The target is a bacterial pentapeptide repeat-containing protein.

Target sequence: MAENYSHQDMRGKDLSGKDLRGVDASYCHFEGANLEGANLSSGMLYGAYLTGANLTRARLRYVNMTYGELAGANLTDADLTGSILTGANMEGTILTGAILTDMIGYQPPEAEA

Starting binder sequence: QTLVELAIEAVEEIMEELIENGVEDPDFEEVAKRALEIAKKRAEEEGEDFDDEDEEDLEELANMLANNANFIYEDYLRRKQ

Co-folded model of the target and the binder:
Amino acid sequence: MAENYSHQDMRGKDLSGKDLRGVDASYCHFEGANLEGANLSSGMLYGAYLTGANLTRARLRYVNMTYGELAGANLTDADLTGSILTGANMEGTILTGAILTDMIGYQPPEAEA
Amino acid sequence: QTLVELAIEAVEEIMEELIENGVEDPDFEEVAKRALEIAKKRAEEEGEDFDDEDEEDLEELANMLANNANFIYEDYLRRKQ
């Protein structure tokens, strides 16, 4: 059953392990939400606010996160295969162990040596 | 180009065709199916090998294209201005 969270306030909610495949979460507020192990594959996260969200081990395969706010989000061991991150804010995002295969529009934090 | 990039471009082209022909409520599942077929053919023409092991990946990609066709087209229009 596909969920519709478009423009909704899900801040701080515990959504861990939830099956959210194909979810409409465009412009949804997930700041500080727990999405650990959630399956968001094929989802609509266009313009979603994920600042500081826990996405550890989440499945984010082929997800549209265009213009998403992911600053400080924890994507440790997440699967981002084929996802769109064009224009997304990835500043301070933790990508340790994440699968980034075929990800589009990845913009790493500014790197200065 | 990756298969995902080619599929997005194909969605843009198909959506433009449908809108120009006055289709107001496209069948997004058909858009995605057509887009993926076009993308696979173009990837093969660019020398990419497909592996039938990707069946789950292709299903997830098709679902993303269908779910996001409107956002993909809106971004396309923004880039054309």

All structures and binding effects described here are computed, and none has been measured.

Q: The binder's Glu53 sits in a loop and has no steady contact with the target. What does p.Glu53Tyr do?

A: The candidate outperforms the starting design in silico and becomes the running best. Tyr53 packs against the target's Tyr62 and hydrogen-bonds to its Asp102, although the binder's Asn68 stops packing on the target's Asn64. An aromatic ring tipped with a hydroxyl probably suits these neighbours better than a glutamate, which shares the charge of Asp102.

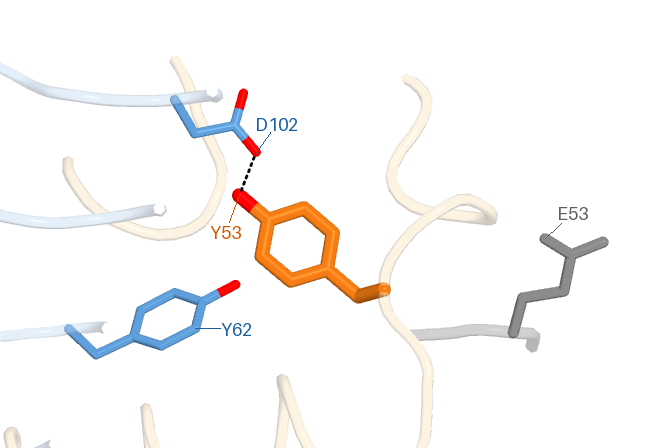
p.Glu53Tyr beside the target's Tyr62 and Asp102, with the old side chain overlaid in gray, the new one in orange and target residues in blue. Throughout, dashed lines are the polar contacts of just the one model drawn; a bond that most other predictions lack is treated as absent in the text.

Q: Binder Val4, in helix 1, rests on the target's Tyr62 and Ile104, while Asn63, in helix 3, grazes its Ser42. How do p.Val4Ala and p.Asn63Ser fare together?

A: They rank worse than the running best. Ala4 loses Tyr62 and hardly reaches Ile104, and Ser63 still only grazes Ser42. Lost hydrophobic packing is the likelier cause, though neither substitution is tested alone.

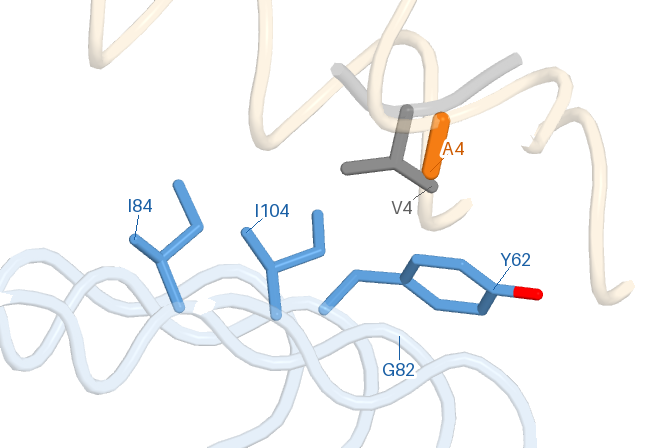
p.Val4Ala with the target's Tyr62, Gly82, Ile84 and Ile104.

Q: Binder Glu5 leans on the target's Ile104, and Phe71, in helix 3, lies against its Ser26, Tyr27, Met44 and Tyr46. What follows from p.Glu5Asp with p.Phe71Ile?

A: The predicted effect is strongly negative. Asp5 keeps Ile104, but Ile71 reaches only Met44 and Tyr46. Elsewhere, binder Asn67 gains packing on Met44, while binder Glu60 loses its salt bridge to the target's Arg59 and its packing on Arg61. A branched side chain may cover this broad patch less well than a flat ring.

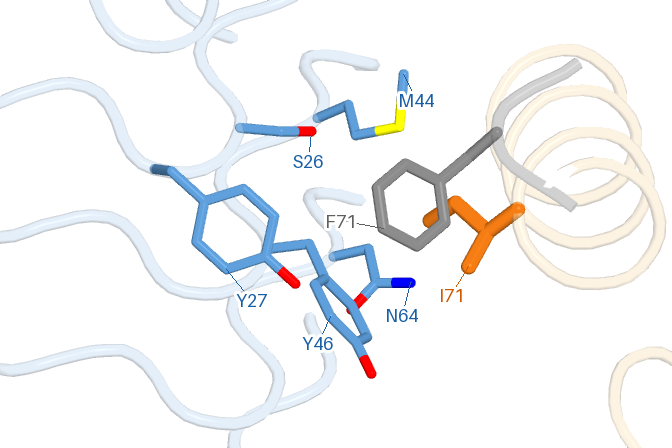
p.Phe71Ile with the target's Ser26, Tyr27, Met44, Tyr46 and Asn64.

Q: What if the same binder residues, on Ile104 and the patch around Met44 respectively, undergo p.Glu5Met and p.Phe71Tyr?

A: This candidate is a poorer predicted binder. Met5 still meets Ile104, and Tyr71 holds Ser26, Met44 and Tyr46 but loses Tyr27. The added hydroxyl may shift the ring, though the methionine could also be responsible.

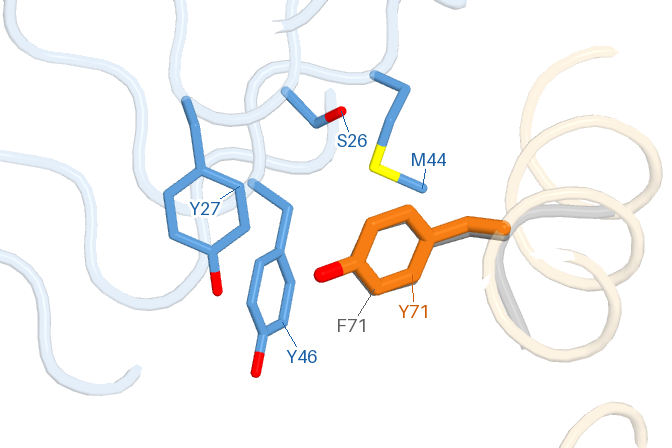
p.Phe71Tyr with the target's Ser26, Tyr27, Met44 and Tyr46.

Q: Binder Val4 touches the target's Tyr62 and Ile104. Binder Asp57, in helix 3, forms a salt bridge with its Arg61 and both packs on and hydrogen-bonds to Tyr62. How do p.Val4His and p.Asp57Glu compare with the running best?

A: The pair underperforms in silico. His4 adds contact with the target's Gly82 and Asp102, including a hydrogen bond to the Asp102 backbone, but binder Tyr53 loses its own bond to that residue. Glu57 keeps the salt bridge and lets go of Tyr62. The new contacts apparently fail to repay those lost.

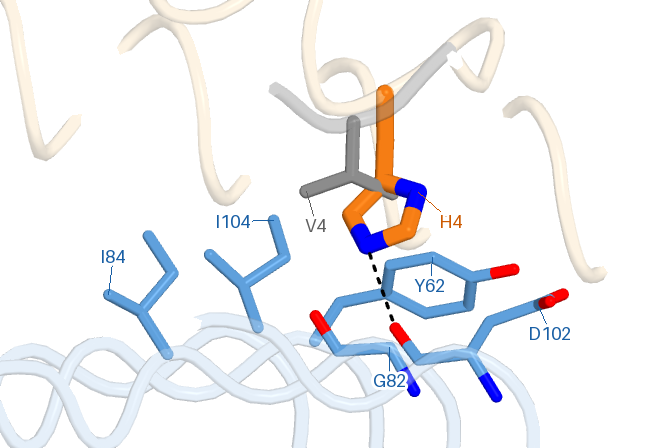
p.Val4His with the target's Tyr62, Gly82, Ile84, Asp102 and Ile104.

Q: Binder Tyr53 engages the target's Tyr62 and Asp102, and Phe71 covers the patch around its Met44. What happens with p.Tyr53Ala and p.Phe71Val?

A: The candidate ranks far worse. No reliable binding pose emerges, so new contacts cannot be described. Removing aromatic rings from separate parts of the interface plausibly leaves too little to anchor it, but this pairing cannot apportion the loss.

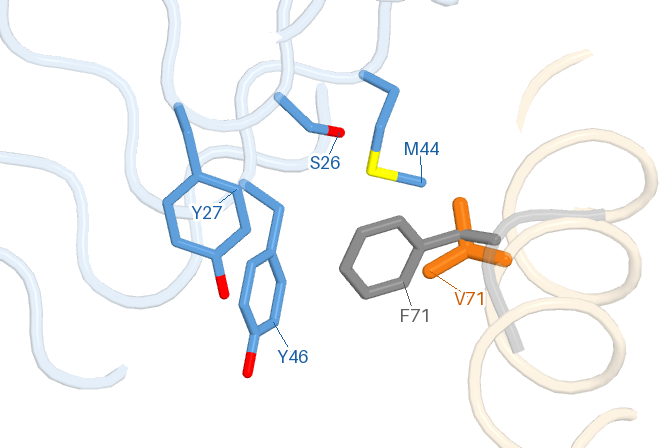
p.Phe71Val with the target's Ser26, Tyr27, Met44 and Tyr46.

Q: Binder Glu60, in helix 3, forms salt bridges with the target's Arg59 and Arg61, packs on Arg61 and Tyr62, and hydrogen-bonds through its backbone to Ser42. What does p.Glu60Ile do alongside p.Glu5Trp, at the Ile104 contact?

A: The predicted effect is negative. Trp5 stays on Ile104, and Ile60 packs against Ser42, Arg61 and Tyr62 without the salt bridges or the hydrogen bond. Hydrophobic contact seems an inadequate replacement for charge pairing here.

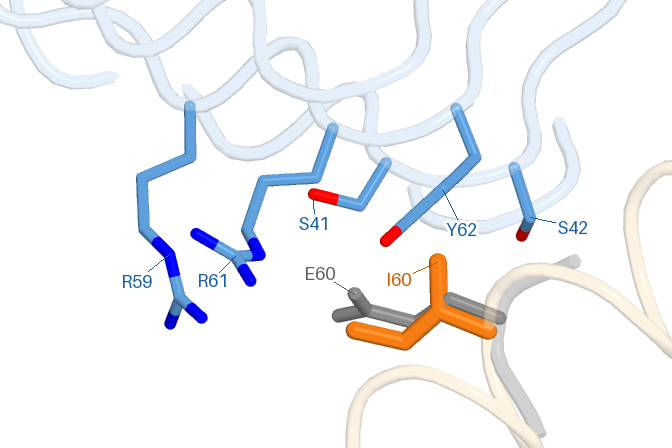
p.Glu60Ile with the target's Ser41, Ser42, Arg59, Arg61 and Tyr62.

Q: With binder Glu5 on Ile104 and Glu60 bridging the target's arginines, what comes of p.Glu5Leu and p.Glu60Trp?

A: A much poorer predicted binder results. Leu5 keeps Ile104, and binder Val4 gains the target's Ile84. Trp60 packs on Ser41 and Tyr62 and retains the backbone bond to Ser42, but its salt bridges are gone, as is that between binder Glu56 and Arg59. The bulky, uncharged ring may disturb the neighbouring charge pair too.

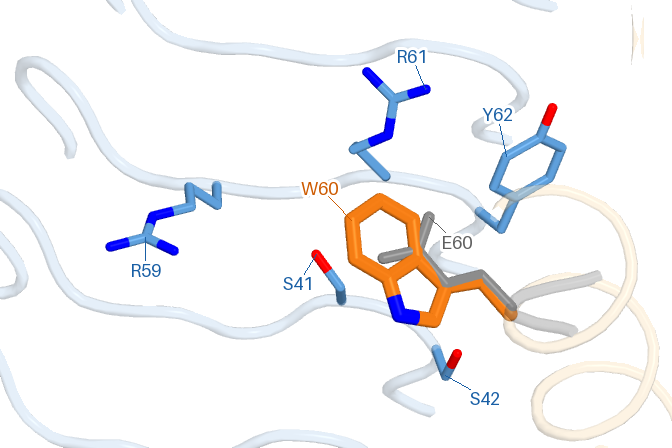
p.Glu60Trp with the target's Ser41, Ser42, Arg59, Arg61 and Tyr62.

Q: Binder Tyr53 bonds to the target's Asp102, Glu60 pairs with its Arg59 and Arg61, and both touch its Tyr62. How do p.Tyr53Trp and p.Glu60Asp fare?

A: They underperform the running best in silico. Each new residue keeps only the packing on Tyr62. Tryptophan lacks the hydroxyl, and aspartate is probably too short to reach the arginines, so either could account for the decline.

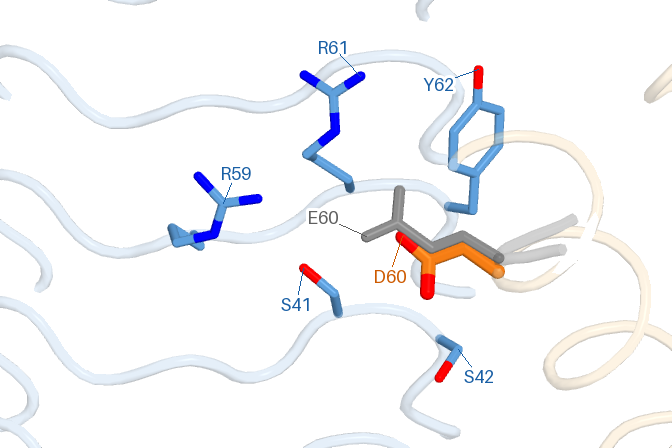
p.Glu60Asp with the target's Ser41, Ser42, Arg59, Arg61 and Tyr62.

Q: Binder Phe71 spans the target's Ser26, Tyr27, Met44 and Tyr46. What does p.Phe71Val do alone?

A: It ranks far worse, and again no trustworthy pose is found. This substitution is therefore enough for a large predicted loss even with Tyr53 present, suggesting that the ring is a main anchor.

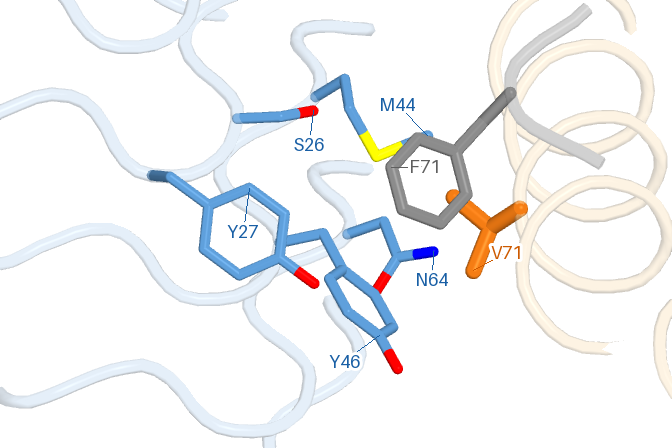
p.Phe71Val with the target's Ser26, Tyr27, Met44, Tyr46 and Asn64.

Q: Binder Glu60 contacts the target's Ser42, Arg59, Arg61 and Tyr62. What is the effect of p.Glu60Ala by itself?

A: The predicted effect is negative. Ala60 preserves the backbone bond to Ser42 and the packing on Tyr62, but reaches neither arginine. Every replacement tried here loses those salt bridges, which points to a need for both glutamate's charge and its length.

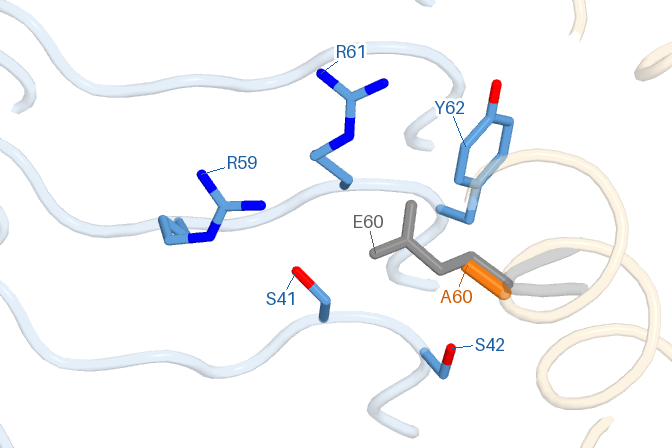
p.Glu60Ala with the target's Ser41, Ser42, Arg59, Arg61 and Tyr62.

Q: In binder helix 3, Asn63 brushes the target's Ser42, and Glu74 sits close to its similarly charged Asp24. What do p.Asn63Asp and p.Glu74Lys bring?

A: The candidate is a better predicted binder and becomes the running best, carrying both substitutions forward. Asp63 still only brushes Ser42, whereas Lys74 forms a salt bridge with Asp24. Turning repulsion into attraction is the likely explanation, although the lysine is not tested separately.

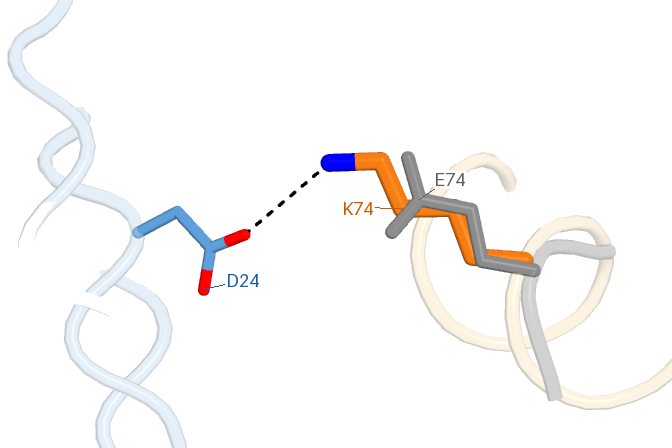
p.Glu74Lys with the target's Asp24.

Q: Binder Glu24 lies in a loop without steady target contact, and Asn67, in helix 3, hydrogen-bonds to the backbone of the target's Gly22 and Ser42. How do p.Glu24Pro and p.Asn67Lys rank?

A: They rank worse than the running best. Pro24 likewise makes no lasting contact, Lys67 merely packs on Gly22, and binder Phe71 loses the target's Ser26. The missing hydrogen bonds may be the cause, though proline could also alter the loop.

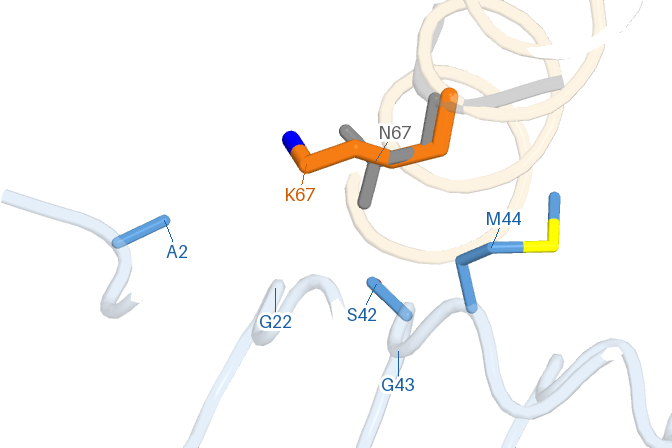
p.Asn67Lys with the target's Ala2, Gly22, Ser42, Gly43 and Met44.

Q: What does p.Asn67Lys do alone, replacing the binder amide that bonds to the target's Gly22 and Ser42?

A: It underperforms in silico, so the proline is not needed for a decline. Lys67 packs on Gly22 and Met44 without the hydrogen bonds, and Phe71 again loses Ser26. A short amide seems to fit this exposed backbone better than a long, charged chain.

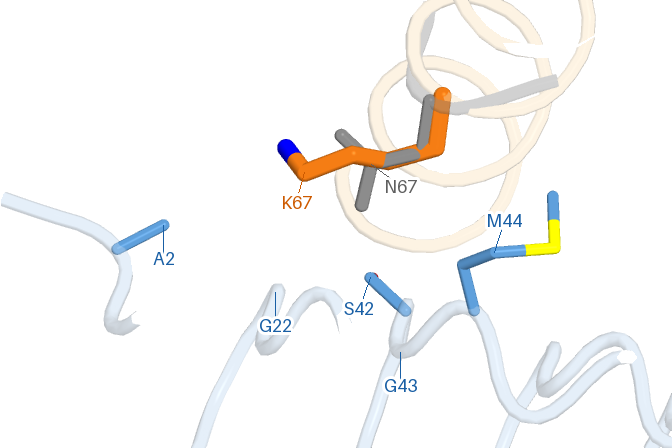
p.Asn67Lys, as a single substitution, with the target's Ala2, Gly22, Ser42, Gly43 and Met44.

Q: Binder Ile8, in helix 1, rests on the target's Ile84, while Asn70, in helix 3, has no steady partner on the target. What follows from p.Ile8Val and p.Asn70Arg?

A: The predicted effect is positive, and both enter the new running best. Val8 still packs on Ile84, and Arg70 finds no steady partner either. The contacts neither explain the gain nor show which substitution provides it.

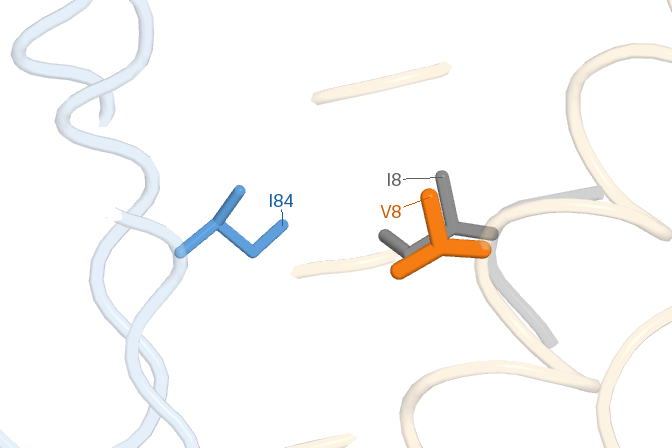
p.Ile8Val with the target's Ile84.

Q: Neither binder Ala43, in helix 2, nor Arg78, in helix 3, steadily touches the target in the running best. What do p.Ala43Leu and p.Arg78Lys do?

A: The candidate ranks about the same, and the running best stays unchanged. Neither new residue makes a lasting contact, consistent with positions that contribute little to the interface.

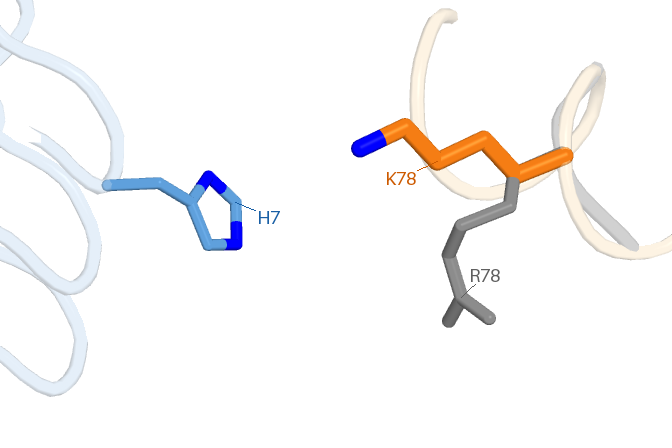
p.Arg78Lys with the target's His7.

The overall best design carries p.Ile8Val, p.Glu53Tyr, p.Asn63Asp, p.Asn70Arg and p.Glu74Lys. It is a far better predicted binder than the starting design, and its interface is modelled with confidence.

Final binder sequence: QTLVELAVEAVEEIMEELIENGVEDPDFEEVAKRALEIAKKRAEEEGEDFDDYDEEDLEELADMLANNARFIYKDYLRRKQ

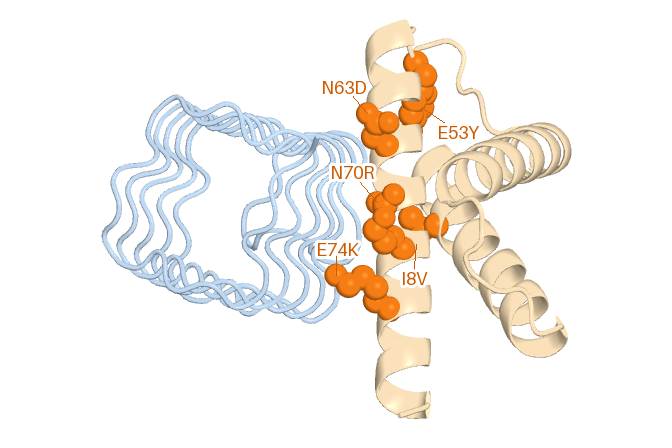
The final complex, with the target in pale blue, the binder in pale orange and side chains that differ from the start as orange spheres.

The predictions favor a binder that lays helix 3 across the target's loops, supported by helix 1. Binder position 71 is best served by phenylalanine, covering the target's Ser26, Tyr27, Met44 and Tyr46. Around the target's Tyr62, Ile84 and Ile104, the favored design packs Val4, Val8, Leu61 and Met64, with Glu5 against Ile104 and Tyr53 also reaching Asp102.

Charges are favored where they complement the target: binder Glu56, Asp57 and especially Glu60 facing Arg59 and Arg61, and Lys74 facing Asp24. Binder amides supply hydrogen bonds, from Asn67 to the backbone of the target's Gly22 and Ser42, and from Asn68 to its Asn64.

The predictions most clearly disfavor valine at binder position 71, alanine at 60 and lysine at 67. On the weaker evidence of paired substitutions, they also argue against other replacements at 71 and 60, shrinking or enlarging Val4, lengthening Asp57, removing the Tyr53 hydroxyl and leaving an acidic residue opposite the target's Asp24.